Our target is a calmodulin-binding protein from Spongiactinospora, or possibly one domain of it, with this sequence: MRRIAGRAGAALAAVVLAGTLAPPAQAEVKAYFEFEYPPNAGKWVIKLVEPAKIQHARDLLSGATNADPHVKGWIVKVRAPHNDKWSWHYDPHSITFIARGSRSCDAPPAEVERRLAEVGDTFLPGRIWCPRRSRILREVR

The site centres on Trp74, which shares a strand with Lys72. Around them lie a loop carrying Val76, Lys77 and Val78, a short helix with Pro92 and His93, and a loop that includes Pro125 through Ile128.

We start from a minibinder of 66 residues, two helices joined by a loop: NKEELEERLEEIAELAQEFEEMADEWVREHGEPPSPDNPDSAAIFFAVQFLRKRFEELQEEYEELQ

In silico complex, binder last:
Amino acid sequence: MRRIAGRAGAALAAVVLAGTLAPPAQAEVKAYFEFEYPPNAGKWVIKLVEPAKIQHARDLLSGATNADPHVKGWIVKVRAPHNDKWSWHYDPHSITFIARGSRSCDAPPAEVERRLAEVGDTFLPGRIWCPRRSRILREVR
Amino acid sequence: NKEELEERLEEIAELAQEFEEMADEWVREHGEPPSPDNPDSAAIFFAVQFLRKRFEELQEEYEELQ
Repeated sequence: MRRIAGRAGAALAAVVLAGTLAPPAQAEVKAYFEFEYPPNAGKWVIKLVEPAKIQHARDLLSGATNADPHVKGWIVKVRAPHNDKWSWHYDPHSITFIARGSRSCDAPPAEVERRLAEVGDTFLPGRIWCPRRSRILREVR
Repeated sequence: NKEELEERLEEIAELAQEFEEMADEWVREHGEPPSPDNPDSAAIFFAVQFLRKRFEELQEEYEELQ
């Protein structure tokens, strides 16, 4: 049992774990980002709930990366407060950053709105939306 | 073959639509989408996630045959 550095590790881990187990600041991980479909085809807001994806979005905004600048995700056919211009939103757990989307999931947000009843059927199969021209604009509150 | 993939895609999309509708109803009732961290909605979340992943995999295979 002395090879289990758990007791020395527990004292050290208690200090480190107290720092890492102060989770309210980390457990409430969420951030919101506005995107556009250039040149003038609409804007929408996404909610990110994963630290790595939030950092990637911030890196895109700061210019720290140019990789995977576009988004892909699953459409929920219900209005969300963070995306209240539209009758739909991305499921926050489904969002990924990609280099380029397929044509089969590409559409401007106004088309998603206009054809919302067809989403997941004859339009945007699987409810997957991957706006190929999407561009991150800013982090929003 | 191409016809088999089309049939599989249709089957997965149809099944996924049932769970997607449950997810929509969840959002209407609770104000937020199903979450893997909420035991009351986790089954809906994982069912949709699994079916979506299968759909994307088969869709990519189908498009490579085009």

Replacements are always in the binder, and every residue numbered 72 or higher belongs to the target. The structures and binding outcomes are all predictions, with no affinity measurements behind them. Each trial starts from the best design so far and is compared with it, and only improvements are carried forward.

Trial 1 makes Arg28→His + Phe45→Ala + Val48→Ala + Glu56→Asn across both helices, and predicted affinity decreases. Originally Arg28 rests on target Val78, Phe45 on His93 and Val48 on Trp74, while Glu56 pairs with Lys72 and touches Ile128. The variant cannot be placed reliably. Losing hydrophobic surface and a charge pair is a plausible cause, but we cannot single out one replacement.

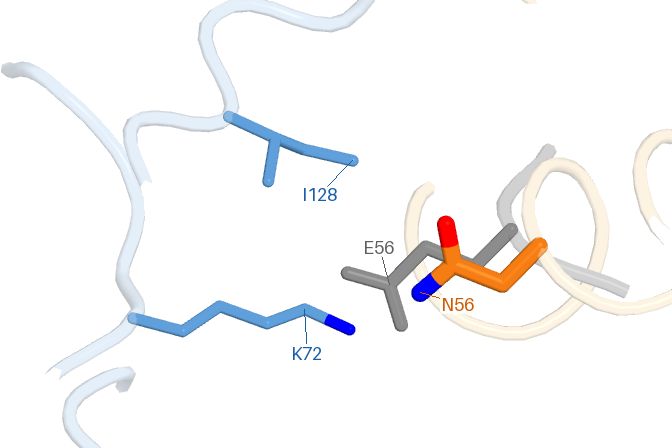
Glu56→Asn, laid onto the earlier pose near target Lys72 and Ile128, with the old side chain gray, the new one orange and target residues blue. Throughout, dashed lines are the polar contacts of just the one model drawn; the text goes by what most predictions agree on, which may be fewer bonds.

Trial 2, Ala13→Lys in the first helix, is expected to enhance affinity. Alanine has no lasting contact, whereas the long, positive lysine reaches target Asp121 and forms a salt bridge. Binder Gln17 also gains a hydrogen bond to the Gly120 backbone. The interface seems to have widened, and we keep Lys13.

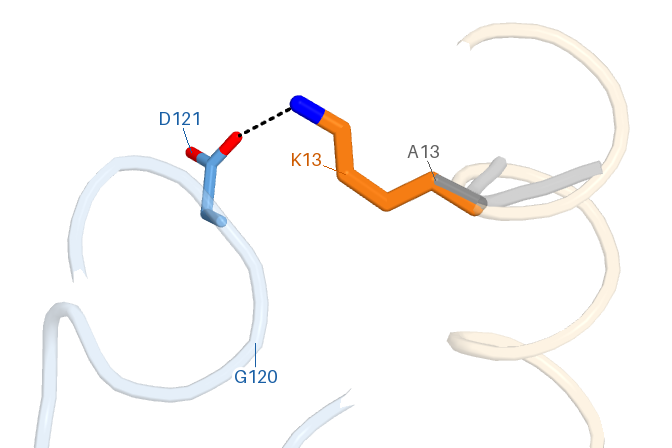
Ala13→Lys beside target Gly120 and Asp121.

With Gln49→His in the second helix, trial 3 is predicted to bind more tightly. Glutamine has no steady partner, but histidine settles against target Trp74, His93 and Ser94. A flat ring probably suits this aromatic patch well enough to outweigh the loss of the Gln17 hydrogen bond. His49 stays.

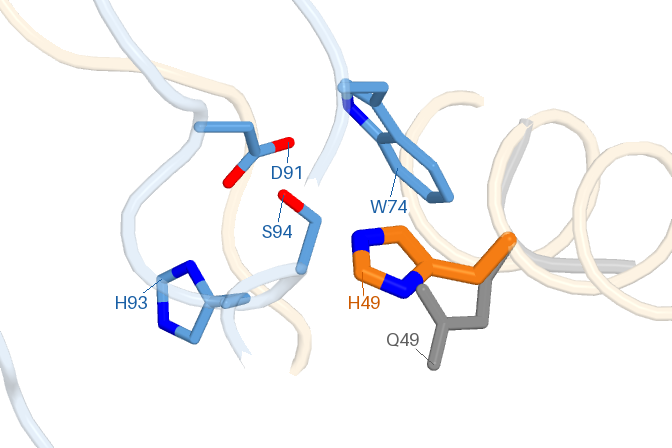
Gln49→His with target Trp74, His93 and Ser94.

Trial 4 combines Ala23→Asn + Pro33→Glu, and predicted affinity increases greatly. In the first helix, Ala23 has no steady contact by now, and asparagine only grazes target Val76. In the loop, Glu33 retains proline's contact with Pro92 and adds a hydrogen bond to His89, despite lying near the negative Asp91. That bond may explain the gain, although the replacements come together. We keep both, even though binder Pro36 leaves His93 and Glu56 loses its salt bridge.

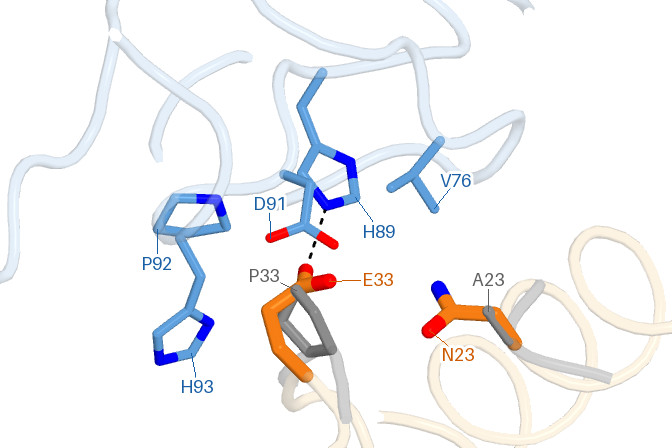
Pro33→Glu and Ala23→Asn near target Val76, His89, Asp91 and Pro92.

Trial 5 reverses that loop charge with Glu33→Lys, and the predicted effect is strongly negative. You might expect lysine to suit target Asp91, but no salt bridge appears. It keeps only the Pro92 contact, and binder Val27 comes away from Val76. The His89 hydrogen bond appears to be worth more than relief from repulsion.

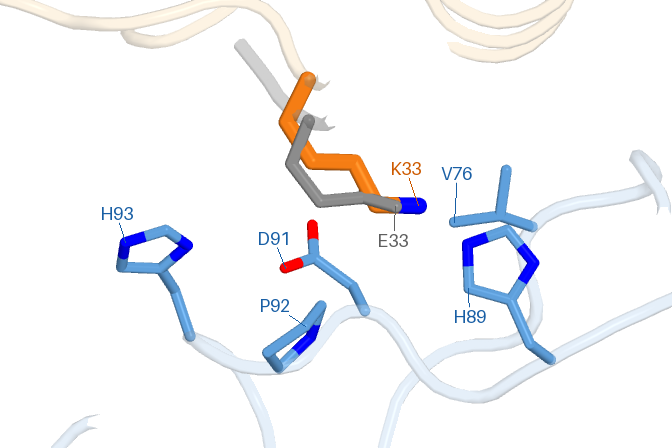
Glu33→Lys with target His89, Asp91 and Pro92.

In trial 6, Ser35→Thr leaves predicted affinity about the same. The loop serine has no stable contact, and the slightly larger threonine merely brushes target His93, apparently adding too little surface to matter.

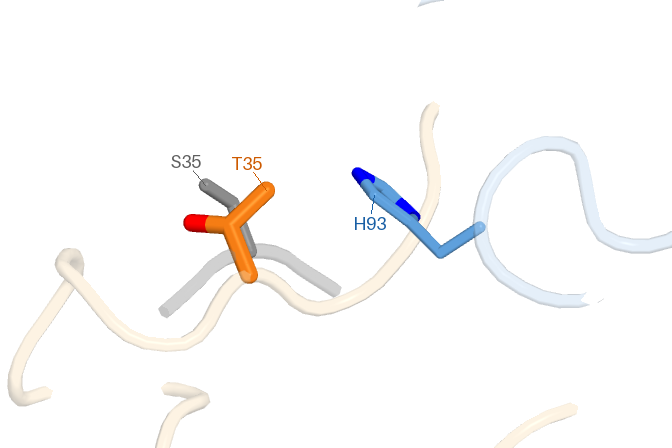
Ser35→Thr near target His93.

Trial 7, Arg52→Met in the second helix, is predicted to be roughly neutral. Both side chains lie against target Trp74. Methionine also touches Gly126 and removes a positive charge near Arg127, and the Gln17 hydrogen bond returns. These contacts look helpful and do not explain the lack of gain.

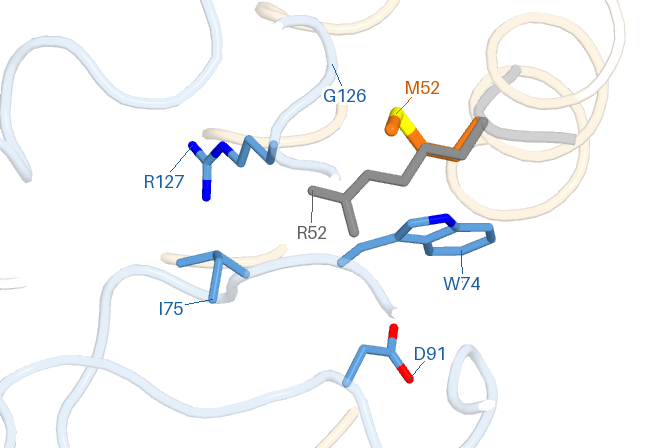
Arg52→Met among target Trp74, Gly126 and Arg127.

Trial 8 makes Glu64→Lys near the end of the second helix, with essentially no predicted effect. Neither side chain engages the target steadily, so the charge here probably matters little.

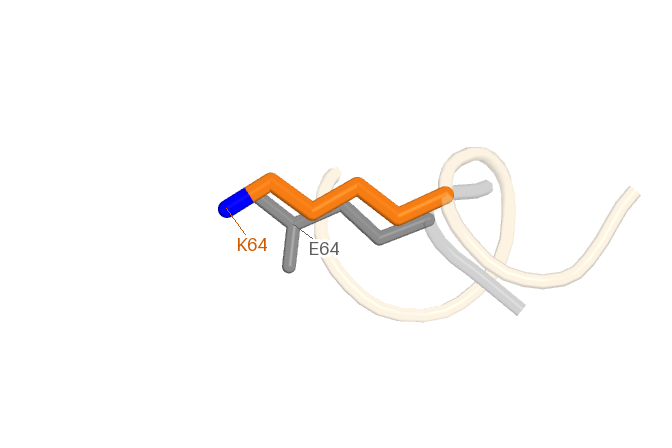
Glu64→Lys, with no target residue close enough to draw.

Trial 9, Gln17→Met + Glu20→Leu + Phe45→Pro + Glu56→Thr, is predicted to impair binding severely. Position 17 remains marginal, Leu20 exchanges a salt bridge to target Arg127 for contact with Trp74, Pro45 abandons His93, and Thr56 loses a hydrogen bond to Trp74 and scarcely reaches Ile128. The binder shifts, drawing His49 off Trp74 and Phe55 off Pro125 and Gly126. Proline may well distort the second helix.

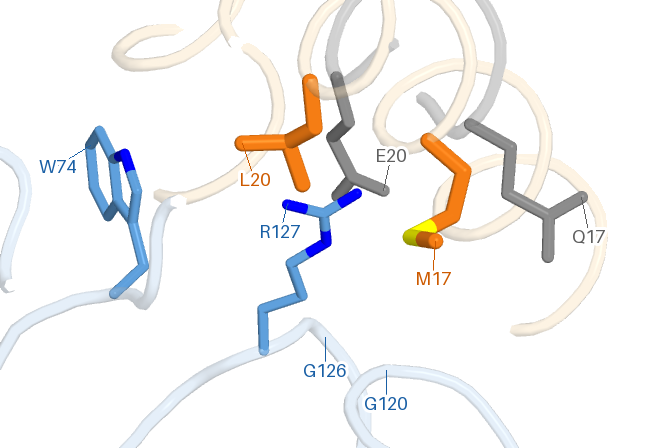
Glu20→Leu and Gln17→Met near target Trp74, Gly120 and Arg127, with the old binder laid onto the new pose.

Trial 10 takes Gln17→Met alone, and predicted affinity hardly moves. Glutamine skims target Gly120 and Asp121, and methionine skims only Asp121. This suggests that the previous loss comes mainly from the other replacements.

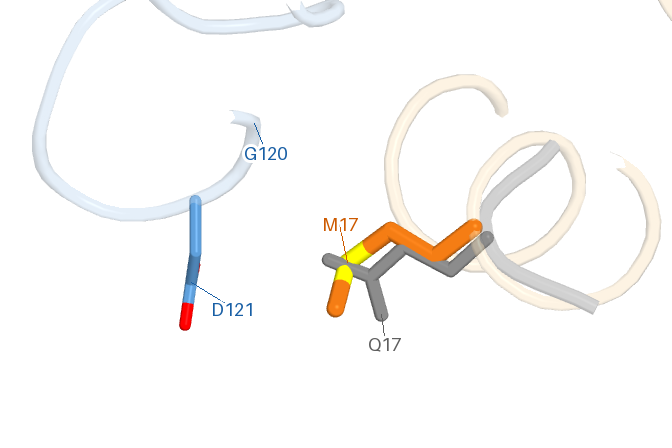
Gln17→Met beside target Gly120 and Asp121.

Trial 11 brings Asn23→Glu + Glu33→Tyr + His49→Arg + Glu63→Ala, and is predicted to bind much more weakly. Tyr33 still bonds to target His89, and Arg49 stays on Trp74 while bonding to the His93 backbone. However, Glu23 puts a negative charge near Asp91, and Ala63 gives up hydrogen bonds from the second helix to Ser102 and Ser104. Either could be costly, and neither the His89 bond nor new polar contacts elsewhere rescue the combination.

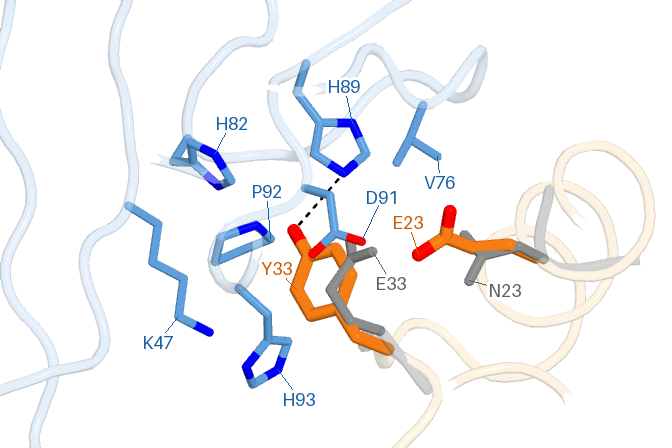
Glu33→Tyr and Asn23→Glu near target Val76, His89, Asp91 and Pro92.

For trial 12, Arg52→Gln, predicted binding is about unchanged. Glutamine preserves the contact with target Trp74 without putting a charge beside Arg127. Binder His49 gains Ser94, while Glu56 loses its bond to Trp74. Arginine's charge seems dispensable here.

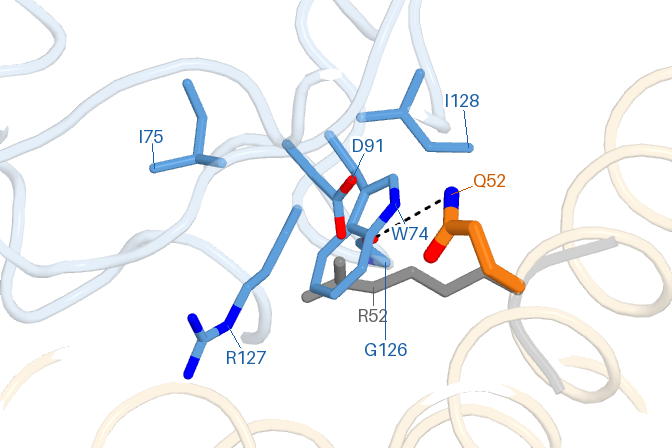
Arg52→Gln with target Trp74 and Arg127.

Trial 13, Lys13→Met + Glu33→Met, is expected to reduce affinity sharply. Met13 finds target Pro125, and Met33 lies against Val76, Asp91 and Pro92. Gone are lysine's salt bridge and backbone hydrogen bond to Asp121, glutamate's bond to His89, and the link from binder Glu63 to Ser104. Nonpolar contact looks like a poor substitute, though we cannot divide the loss between the positions.

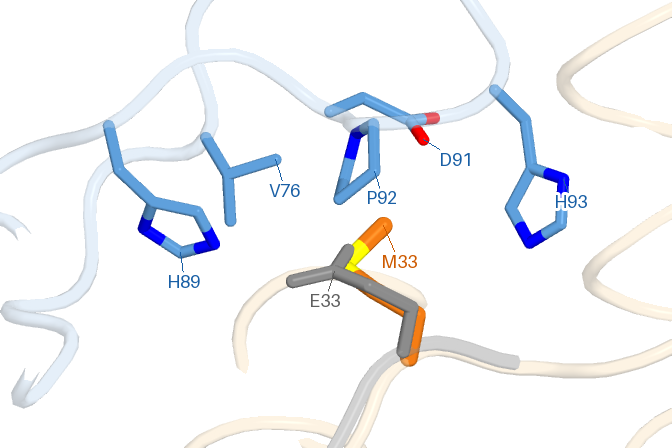
Glu33→Met among target Val76, His89, Asp91 and Pro92.

Trial 14 isolates Glu20→Leu in the first helix, and predicted affinity decreases greatly. Leucine touches target Trp74 and Arg127 but cannot pair with the arginine's charge as glutamate does. Binder Glu56 also loses its bond to Trp74. In this setting, the missing salt bridge is the likely cost.

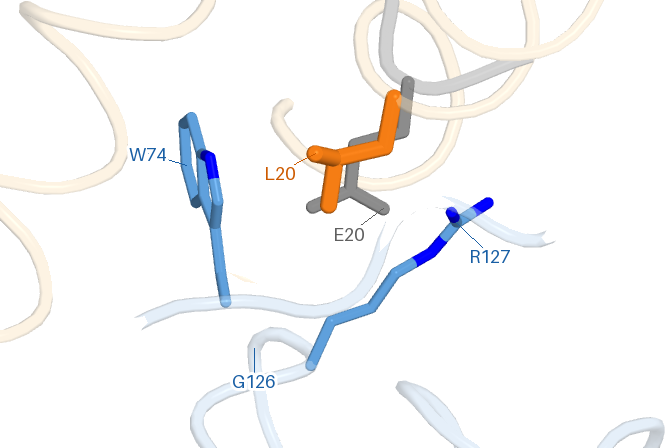
Glu20→Leu beside target Trp74, Gly126 and Arg127.

One helical turn along, trial 15 makes Asp24→Asn, and the predicted effect is large and negative. Aspartate bonds to the target's Lys77 backbone and forms a salt bridge with Arg127. Asparagine loses both and retains only Val78, while binder Val27 slips off Val76. Since the side chains are nearly the same size, charge is probably what counts.

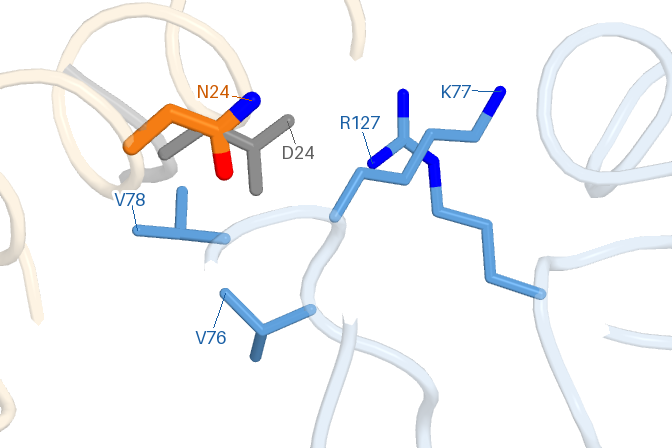
Asp24→Asn with target Lys77, Val78 and Arg127.

Trial 16, Asp24→Ala + Phe45→Gln + His49→Ile + Arg52→Val, is predicted to bind far more weakly. No trustworthy arrangement emerges, so we can reason only from the old contacts. The replacements remove the aspartate that holds target Lys77 and Arg127 and alter the side chains covering His93 and Trp74, plausibly loosening both helices.

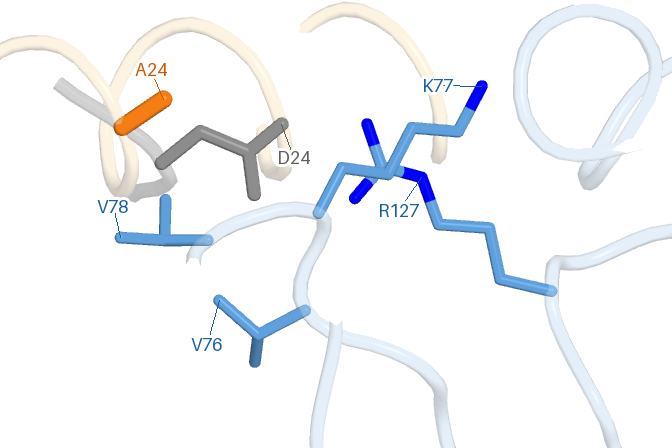
Asp24→Ala, laid onto the earlier pose near target Lys77, Val78 and Arg127.

Trial 17 introduces Lys13→Leu + Glu20→Trp + Val27→Tyr + Arg52→Leu, which is expected to reduce affinity. Leu13 hardly reaches target Gly126, Trp20 leans on Gly126 and Arg127, Tyr27 trades Val76 for Ala80 and His89, and Leu52 covers Trp74 and Ile128. The added packing apparently fails to repay the lost salt bridges to Asp121 and Arg127.

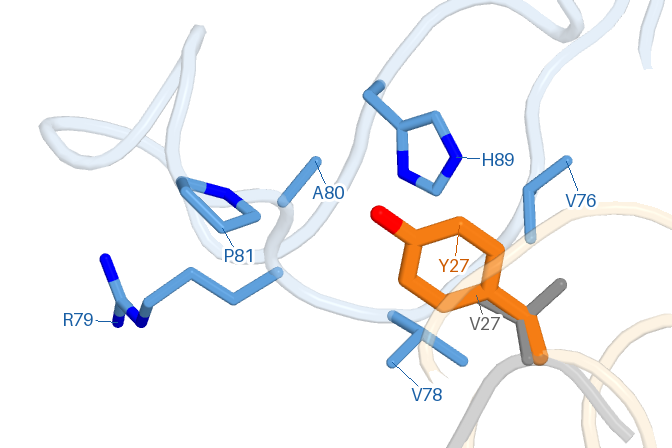
Val27→Tyr near target Val76, Val78, Ala80 and His89.

In trial 18, Phe45→Ile in the second helix is predicted to impair binding greatly. Both residues touch target His93, and the only contact lost is between binder Glu63 and Ser104, so the contacts explain little. Perhaps a flat aromatic ring fits the histidine better than a branched side chain does.

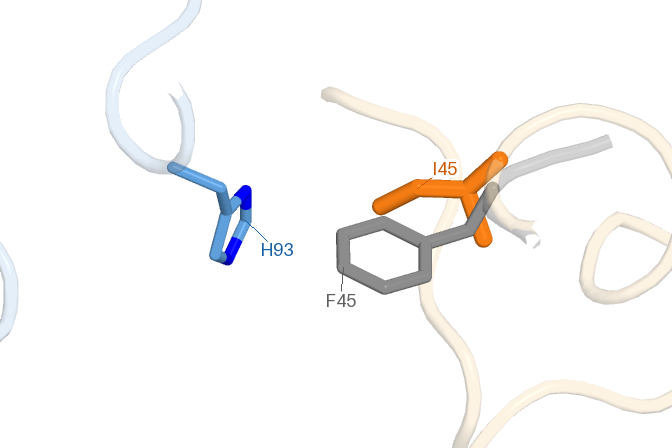
Phe45→Ile beside target His93.

Trial 19 combines Gln17→Asn + Glu20→Leu + Ser35→Thr + Arg52→Met, and is predicted to improve binding. The shorter Asn17 turns a glancing contact into packing and a backbone hydrogen bond with target Gly120. Met52 spreads over Trp74, Gly126 and Ile128, Leu20 touches Arg127 without a salt bridge, and Thr35 stays free. Binder Lys13 gains Pro125, and Glu56 swaps its Trp74 bond for a salt bridge to Lys72.

Recall that, alone, Leu20 is predicted to be very harmful, and Thr35 and Met52 neutral. A closer fit along the target loop may compensate, but Asn17 is never tried alone and cannot take the credit. We keep all four.

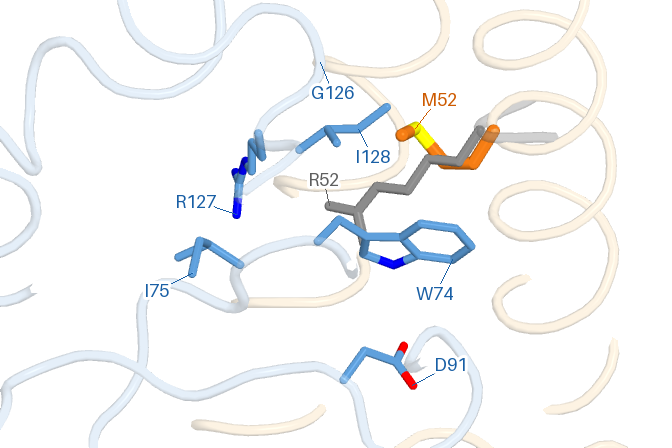
Arg52→Met with target Trp74, Gly126, Arg127 and Ile128.

That gives us the best design overall, with a confidently modelled interface and much higher predicted affinity than the start: NKEELEERLEEIKELANEFLEMNDEWVREHGEEPTPDNPDSAAIFFAVHFLMKRFEELQEEYEELQ

It carries Ala13→Lys + Gln17→Asn + Glu20→Leu + Ala23→Asn + Pro33→Glu + Ser35→Thr + Gln49→His + Arg52→Met.

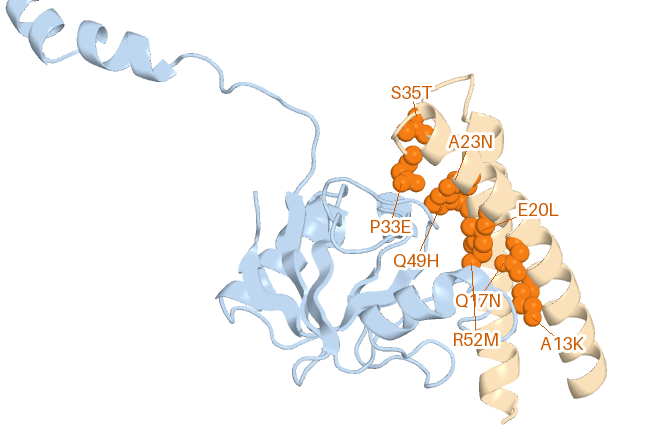
The final complex, with the target pale blue, the binder pale orange and side chains that differ from the start as orange spheres.

So what does this target want? Along the binder's first helix and loop, the predictions favor well-placed charges: lysine at 13 for target Asp121, aspartate at 24 for Arg127 and the Lys77 backbone, and glutamate at 33 for His89. Along the second helix they favor rings, with Phe45 on His93 and His49 on Trp74 and His93. Val27, Val48 and Phe55 supply further packing, and Glu56 and Glu63 polar contacts, though none is tested alone.

Position 52 accepts arginine, glutamine or methionine against Trp74, while 35 and 64 seem indifferent to the changes tried. Position 20 prefers glutamate to leucine as a single change, and leucine succeeds only alongside Asn17, Thr35 and Met52. Above all, the predictions argue against neutralizing Asp24, reversing the charge at 33, removing the ring at 45, or trading charged contacts wholesale for hydrophobic bulk.